An alanine in a short loop between helices sat at the centre of this site on Spo0E, a sporulation protein from Bacillaceae, with both chains of an antibody Fv closed around it. All the structures and binding effects here were predicted by computation, and none was measured.

Target sequence: MKVSKQVKSENMSLLLEIYNLKNHLNELYAKKGPANGEYISFSIKLDLLLKQYMEEKLIMLGDELKEMTKNNSYSAT

Starting Fv: VH: QITLKESGPTLVKPTQTLTLTCTFSGFSMSTPYVMVSWIRQPPGKALEWLALINYLDEKYNNPSLKSRLTVTKDTSKNQVVLTMTNMDPVDTATYYCARGKELIPFGYWGQGTLVTVSS VL: DIQMTQSPSSLSTSVGDRVTITCRASQGISSYLAWYQQKPGKAPKLLIYEASSLHSGVASRFSGSGSGTDFTFTISSLQPEDVATYFCQQLVDAPWTFGQGTKLEIK

Predicted structure:
Amino acid sequence: MKVSKQVKSENMSLLLEIYNLKNHLNELYAKKGPANGEYISFSIKLDLLLKQYMEEKLIMLGDELKEMTKNNSYSAT
Amino acid sequence: QITLKESGPTLVKPTQTLTLTCTFSGFSMSTPYVMVSWIRQPPGKALEWLALINYLDEKYNNPSLKSRLTVTKDTSKNQVVLTMTNMDPVDTATYYCARGKELIPFGYWGQGTLVTVSS
Amino acid sequence: DIQMTQSPSSLSTSVGDRVTITCRASQGISSYLAWYQQKPGKAPKLLIYEASSLHSGVASRFSGSGSGTDFTFTISSLQPEDVATYFCQQLVDAPWTFGQGTKLEIK
Repeated sequence: MKVSKQVKSENMSLLLEIYNLKNHLNELYAKKGPANGEYISFSIKLDLLLKQYMEEKLIMLGDELKEMTKNNSYSAT
Repeated sequence: QITLKESGPTLVKPTQTLTLTCTFSGFSMSTPYVMVSWIRQPPGKALEWLALINYLDEKYNNPSLKSRLTVTKDTSKNQVVLTMTNMDPVDTATYYCARGKELIPFGYWGQGTLVTVSS
Repeated sequence: DIQMTQSPSSLSTSVGDRVTITCRASQGISSYLAWYQQKPGKAPKLLIYEASSLHSGVASRFSGSGSGTDFTFTISSLQPEDVATYFCQQLVDAPWTFGQGTKLEIK
């Protein structure tokens, strides 16, 4: 049985960092509210991590599409 | 160009409710990490931060004024509104609205409006 | 609430002099500290944020330093247009309190 070498796995290290930061932000908000310098600073950091995760995922999906197109074109020749 | 302007009554009687409107241009309340705060300054005294509302509709009021303060926004009108109940002569001050973004706290201020509380 | 104490309360000095104003927080505020200039009858103008970052359009003779509880604001060479009252503000915890100000005059 052939298993695709392109089976995707999530970036679990980055996902865990995002999860932990979001939990920290929820605790900080509950304790201090939105008018807090640390809350604002870590909210900006979370946004950057989310953008990094989405960018990595889009690159991986783009590479998979390129390989599918390349394989199809090569097969049709 | 970012501008803000406060509008509302300039004379209020004790116990009345004050409503001030901040009308701004050059930015939207949908801008990520933007906030608008209300700040007052009694004549000859220090500035006192009153309340904020941010792009996520999160709000925080100065605890020293308890539940006297309500802040709301209307993003489509580029307005933020402060309501302050049970006005007293000690609340006589110039009231400002100011815009912050991210960790830059209040880079843009309205001209201020003097509100006098007297019978 | 975090109290902000400025020193001195007033200062009179000559054009070209170096001006130093200090601000002390009643508890640690990291670097979440801003400095403002206010002229009579006008709204405050932000000069410095995050203790040491110069706000856009602010002259380079203005600077800030410090972290934790002790902060310094400096005008490297005083100009006539710098006559104003200067305030610090902490932004670590609400209420975001201001100092009482330092009135700066020219001899």

HC and LC mark the binder's heavy and light chains, each numbered sequentially rather than by an antibody scheme. That alanine, target Ala35, touched HC Trp49, Leu52 and Tyr60 as well as LC Trp96. CDR-L3 hydrogen-bonded along the target backbone there, while CDR-H1 and CDR-H3 lay against the following helix.

## LC Trp96 to valine

With valine in place of LC Trp96, the complex was predicted to form less readily. This CDR-L3 tryptophan had hydrogen-bonded to the backbone of target Ala35 and packed against Ala35 and Ile40. The mutant could not be placed reliably, perhaps because valine has neither the indole's reach nor its NH donor.

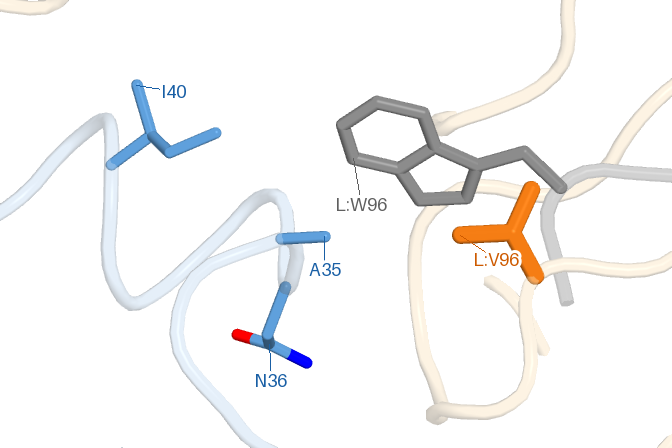
Valine (orange) replaces LC Trp96 (gray) beside target Ala35, Asn36 and Ile40 (blue). Each close-up shows one of several predicted models, with close polar atoms joined by dashes; the text follows the consensus of the predictions, so the two can differ.

## HC Asn54 to aspartate

Aspartate in place of HC Asn54 was expected to leave the Fv less able to bind. The CDR-H2 asparagine had only grazed target Pro34, and the mutant's pose was uncertain, so the contacts did not explain the loss.

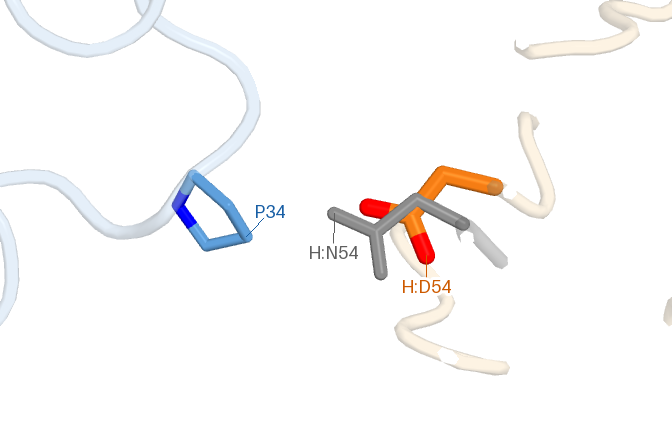
Aspartate replaces HC Asn54 near target Pro34.

## HC Tyr33 to phenylalanine

The binder bearing phenylalanine in place of HC Tyr33 was predicted to far outperform the starting design, and became the running best. Both CDR-H1 rings lay against target Ser43, Ile44 and Asp47, but tyrosine also hydrogen-bonded to the Ser43 backbone. Helical backbone groups usually have partners already, so that bond may not have repaid the cost of stripping water from the hydroxyl.

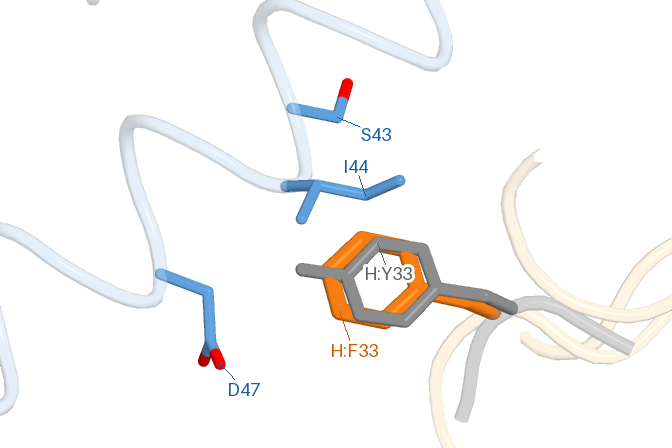
Phenylalanine replaces HC Tyr33 beside target Ser43, Ile44 and Asp47.

## HC Tyr60 to serine

With serine in place of HC Tyr60, the modelled complex formed more readily. The CDR-H2 tyrosine had covered target Gly33, Pro34 and Ala35, whereas serine touched only Pro34. The ring may have crowded the loop. This change joined HC Phe33 in the running best.

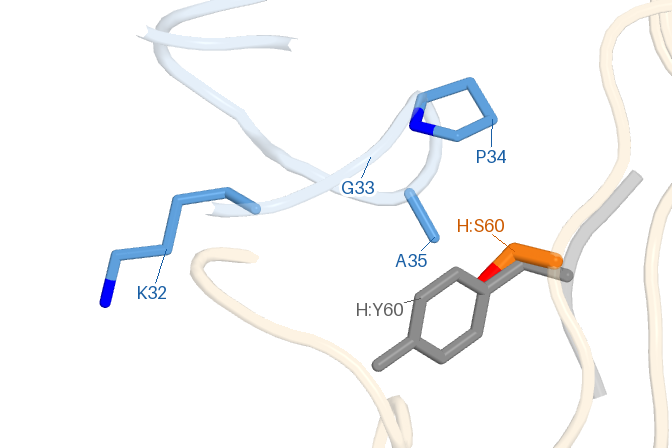
Serine replaces HC Tyr60 near target Gly33, Pro34 and Ala35.

## HC Leu52 to glutamine

Glutamine in place of HC Leu52 was predicted to leave the binder far less able to bind. The CDR-H2 leucine had rested against target Ala35, and no dependable pose emerged without it. A polar amide was probably a poor partner for the alanine's methyl group.

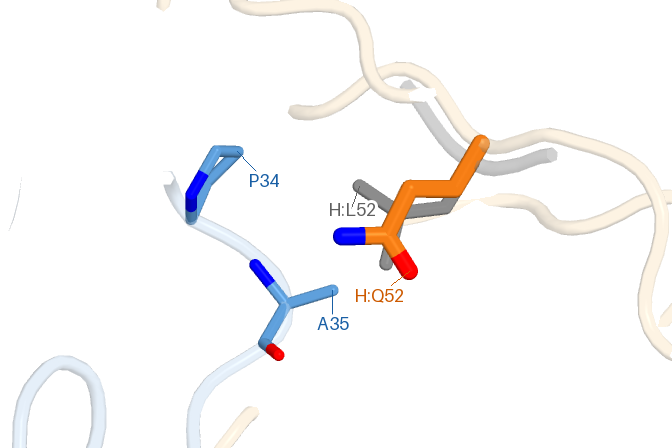
Glutamine replaces HC Leu52 near target Pro34 and Ala35, with the mutant laid onto the earlier design's pose.

## LC Tyr32 to glycine

The mutant with glycine in place of LC Tyr32 fell far below the running best in predicted binding. This CDR-L1 tyrosine had packed against target Gly37 and Glu38, hydrogen-bonding to the Gly37 backbone and to Ser41. Glycine made no lasting contact. Packing also vanished between HC Leu103 and target Ile40 and between LC Asp93 and target Lys32, suggesting that the ring steadied the wider interface.

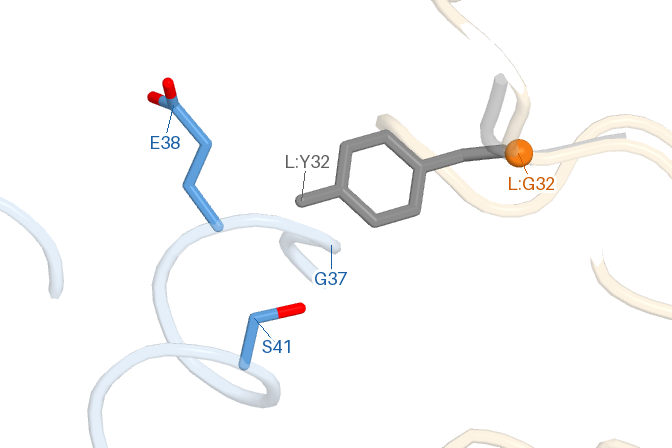
Glycine replaces LC Tyr32 near target Gly37, Glu38 and Ser41.

## LC Leu91 to histidine

With histidine in place of LC Leu91, the complex was expected to form about as readily. This CDR-L3 position bonded to target Gly37 backbone to backbone, which histidine preserved. LC Ala94 lost its bond to target Ala35, and packing on target Lys32 and Ile40 thinned, without evident cost. Leucine stayed.

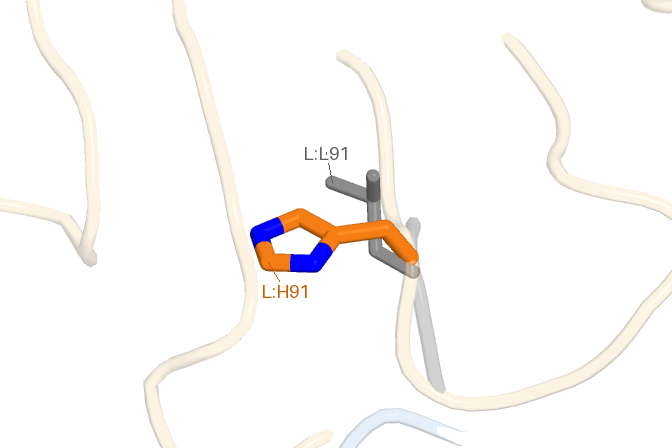
Histidine replaces LC Leu91, with no target residue close enough to draw.

## LC His55 to phenylalanine

Phenylalanine in place of LC His55 left the modelled Fv about as able to bind. Neither residue at this CDR-L2 position made steady contact with the target, which likely explained the indifference. The change was not kept.

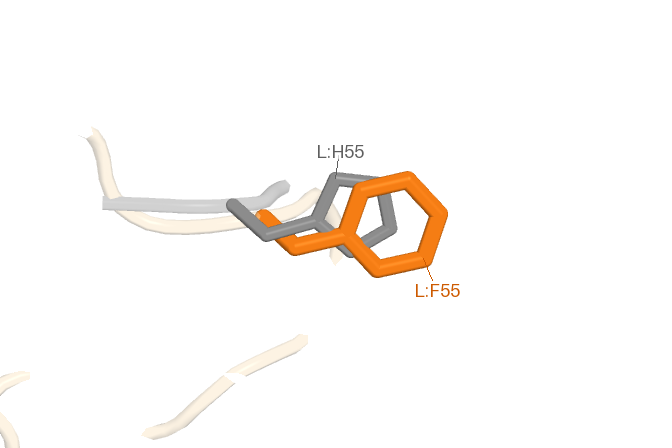
Phenylalanine replaces LC His55, with no target residue in view.

## LC Trp96 to isoleucine

The binder bearing isoleucine in place of LC Trp96 was predicted to underperform the running best. Isoleucine still touched target Ala35 but lost the hydrogen bond and the Ile40 contact. HC Trp49 also left Ala35, and LC Tyr32 and Val92 lost their bonds to target Gly37, although HC Leu103 and LC Leu91 gained packing there. As with valine, a branched hydrophobic side chain seemed unable to stand in for the indole.

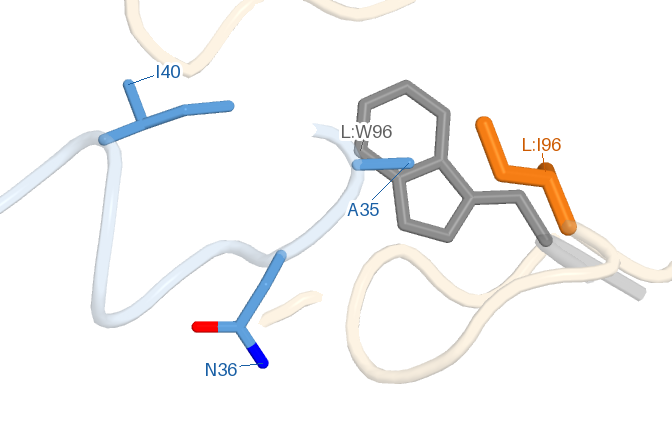
Isoleucine replaces LC Trp96 beside target Ala35, Asn36 and Ile40.

## HC Glu102 to alanine

With alanine in place of HC Glu102, the computed complex formed about as readily. Alanine kept this CDR-H3 position's contact with target Ile44, which HC Leu103 now touched too. The carboxylate apparently added little, though glutamate remained in the running best.

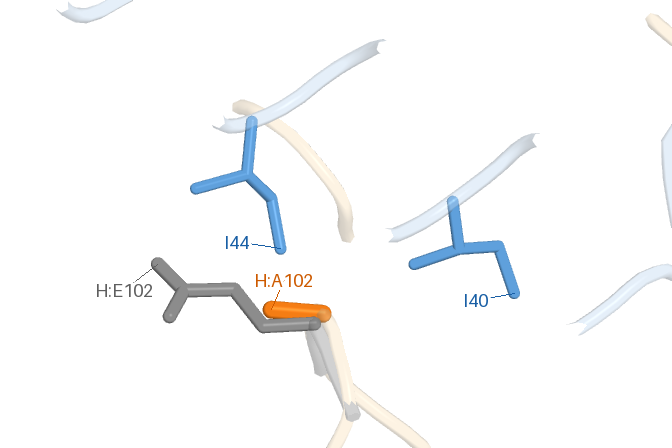
Alanine replaces HC Glu102 near target Ile40 and Ile44.

## LC Leu91 to threonine

Threonine in place of LC Leu91 was expected to leave binding much the same, and was not carried forward. The backbone bond to target Gly37 survived again, supporting the idea that the main chain did the work here.

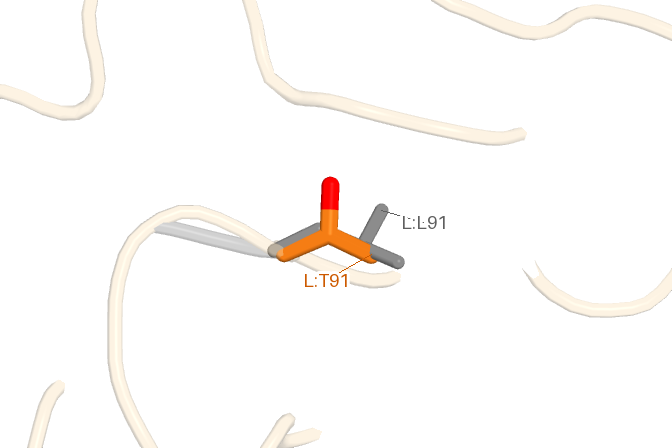
Threonine replaces LC Leu91, with no target residue near enough to show.

## HC Leu52 to methionine

The mutant with methionine in place of HC Leu52 performed like the running best in the predictions. Methionine only brushed target Pro34 and Ala35, where leucine had packed against Ala35. Being flexible and nonpolar may have been enough, but leucine was retained.

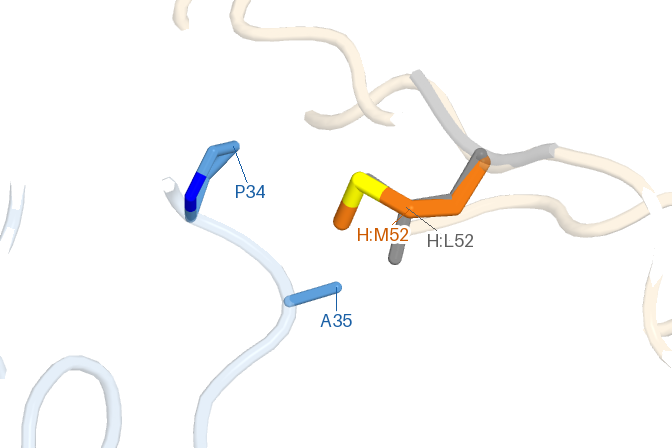
Methionine replaces HC Leu52 near target Pro34 and Ala35.

## HC Glu58 to tyrosine

With tyrosine in place of HC Glu58, the complex was predicted to form far less readily. In the running best, this CDR-H2 glutamate lay against target Tyr29, Pro34 and Tyr39 and hydrogen-bonded to Tyr39. The mutant gave no trustworthy pose, so crowding by the ring and loss of that bond were only plausible causes.

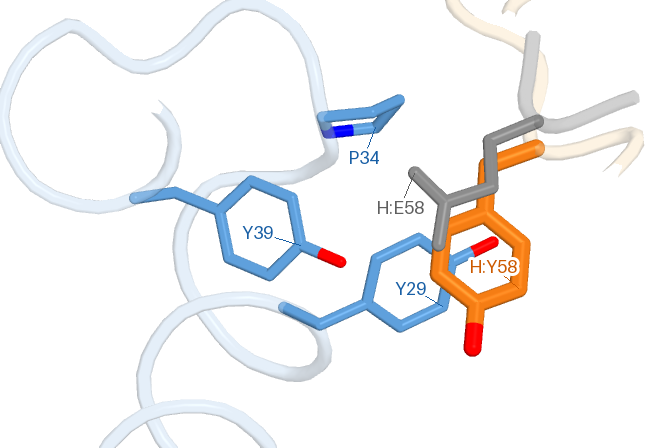
Tyrosine replaces HC Glu58 near target Tyr29, Pro34 and Tyr39.

## HC Ser60 to glycine

Glycine in place of HC Ser60 was computed to leave the Fv about as able to bind. Contact with target Pro34 faded to a graze, suggesting that the earlier gain came from removing tyrosine's bulk more than from anything serine supplied. Serine stayed.

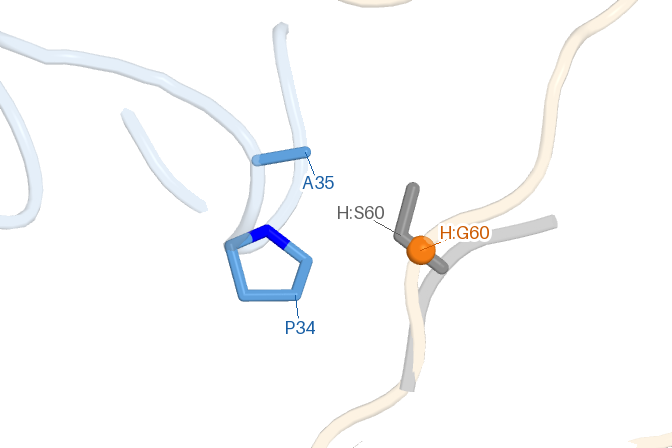
Glycine replaces HC Ser60 near target Pro34 and Ala35.

## HC Leu52 to histidine

The binder bearing histidine in place of HC Leu52 was predicted to fall far short of the running best. Histidine packed against target Pro34 and Ala35, and HC Leu103 gained target Ser41. However, HC Trp49 and Ser60 came away from the loop, and LC Tyr32 lost its bond to target Gly37. Since glutamine also fared badly and methionine was tolerated, polarity seemed the likeliest problem.

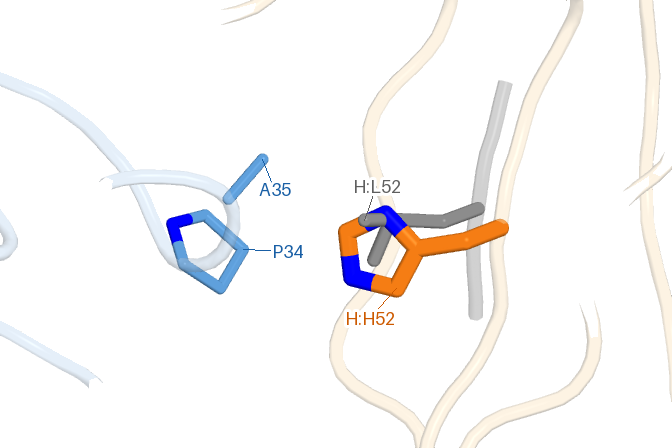
Histidine replaces HC Leu52 beside target Pro34 and Ala35.

## What the predictions favored

The best design overall carried HC Phe33 and HC Ser60. It ranked far above the start in predicted binding, with moderate confidence in its modelled interface.

Final Fv: VH: QITLKESGPTLVKPTQTLTLTCTFSGFSMSTPFVMVSWIRQPPGKALEWLALINYLDEKSNNPSLKSRLTVTKDTSKNQVVLTMTNMDPVDTATYYCARGKELIPFGYWGQGTLVTVSS VL: DIQMTQSPSSLSTSVGDRVTITCRASQGISSYLAWYQQKPGKAPKLLIYEASSLHSGVASRFSGSGSGTDFTFTISSLQPEDVATYFCQQLVDAPWTFGQGTKLEIK

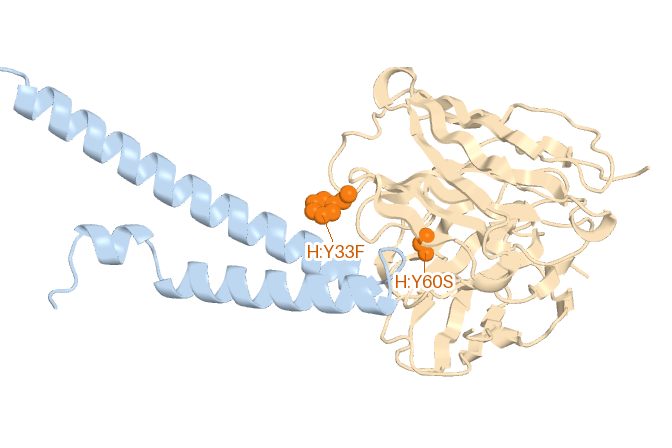
The final complex shows the target in pale blue and the binder in pale orange, with the changed side chains, HC Phe33 and Ser60, as orange spheres.

The predictions favored a binder that held the target's Ala35 loop and the start of the next helix with both packing and hydrogen bonds. That meant tryptophan at LC 96, tyrosine at LC 32 and glutamate at HC 58, alongside the CDR-L3 backbone. They also favored a flexible nonpolar side chain at HC 52, a small one at HC 60, and a ring without a hydroxyl at HC 33, against the helix. LC 55, LC 91 and HC 102 tolerated the changes tried.

The things to avoid were polar groups at HC 52, bulky rings at HC 58 or HC 60, aspartate at HC 54, and trading LC Tyr32 or LC Trp96 for a smaller, nonaromatic residue.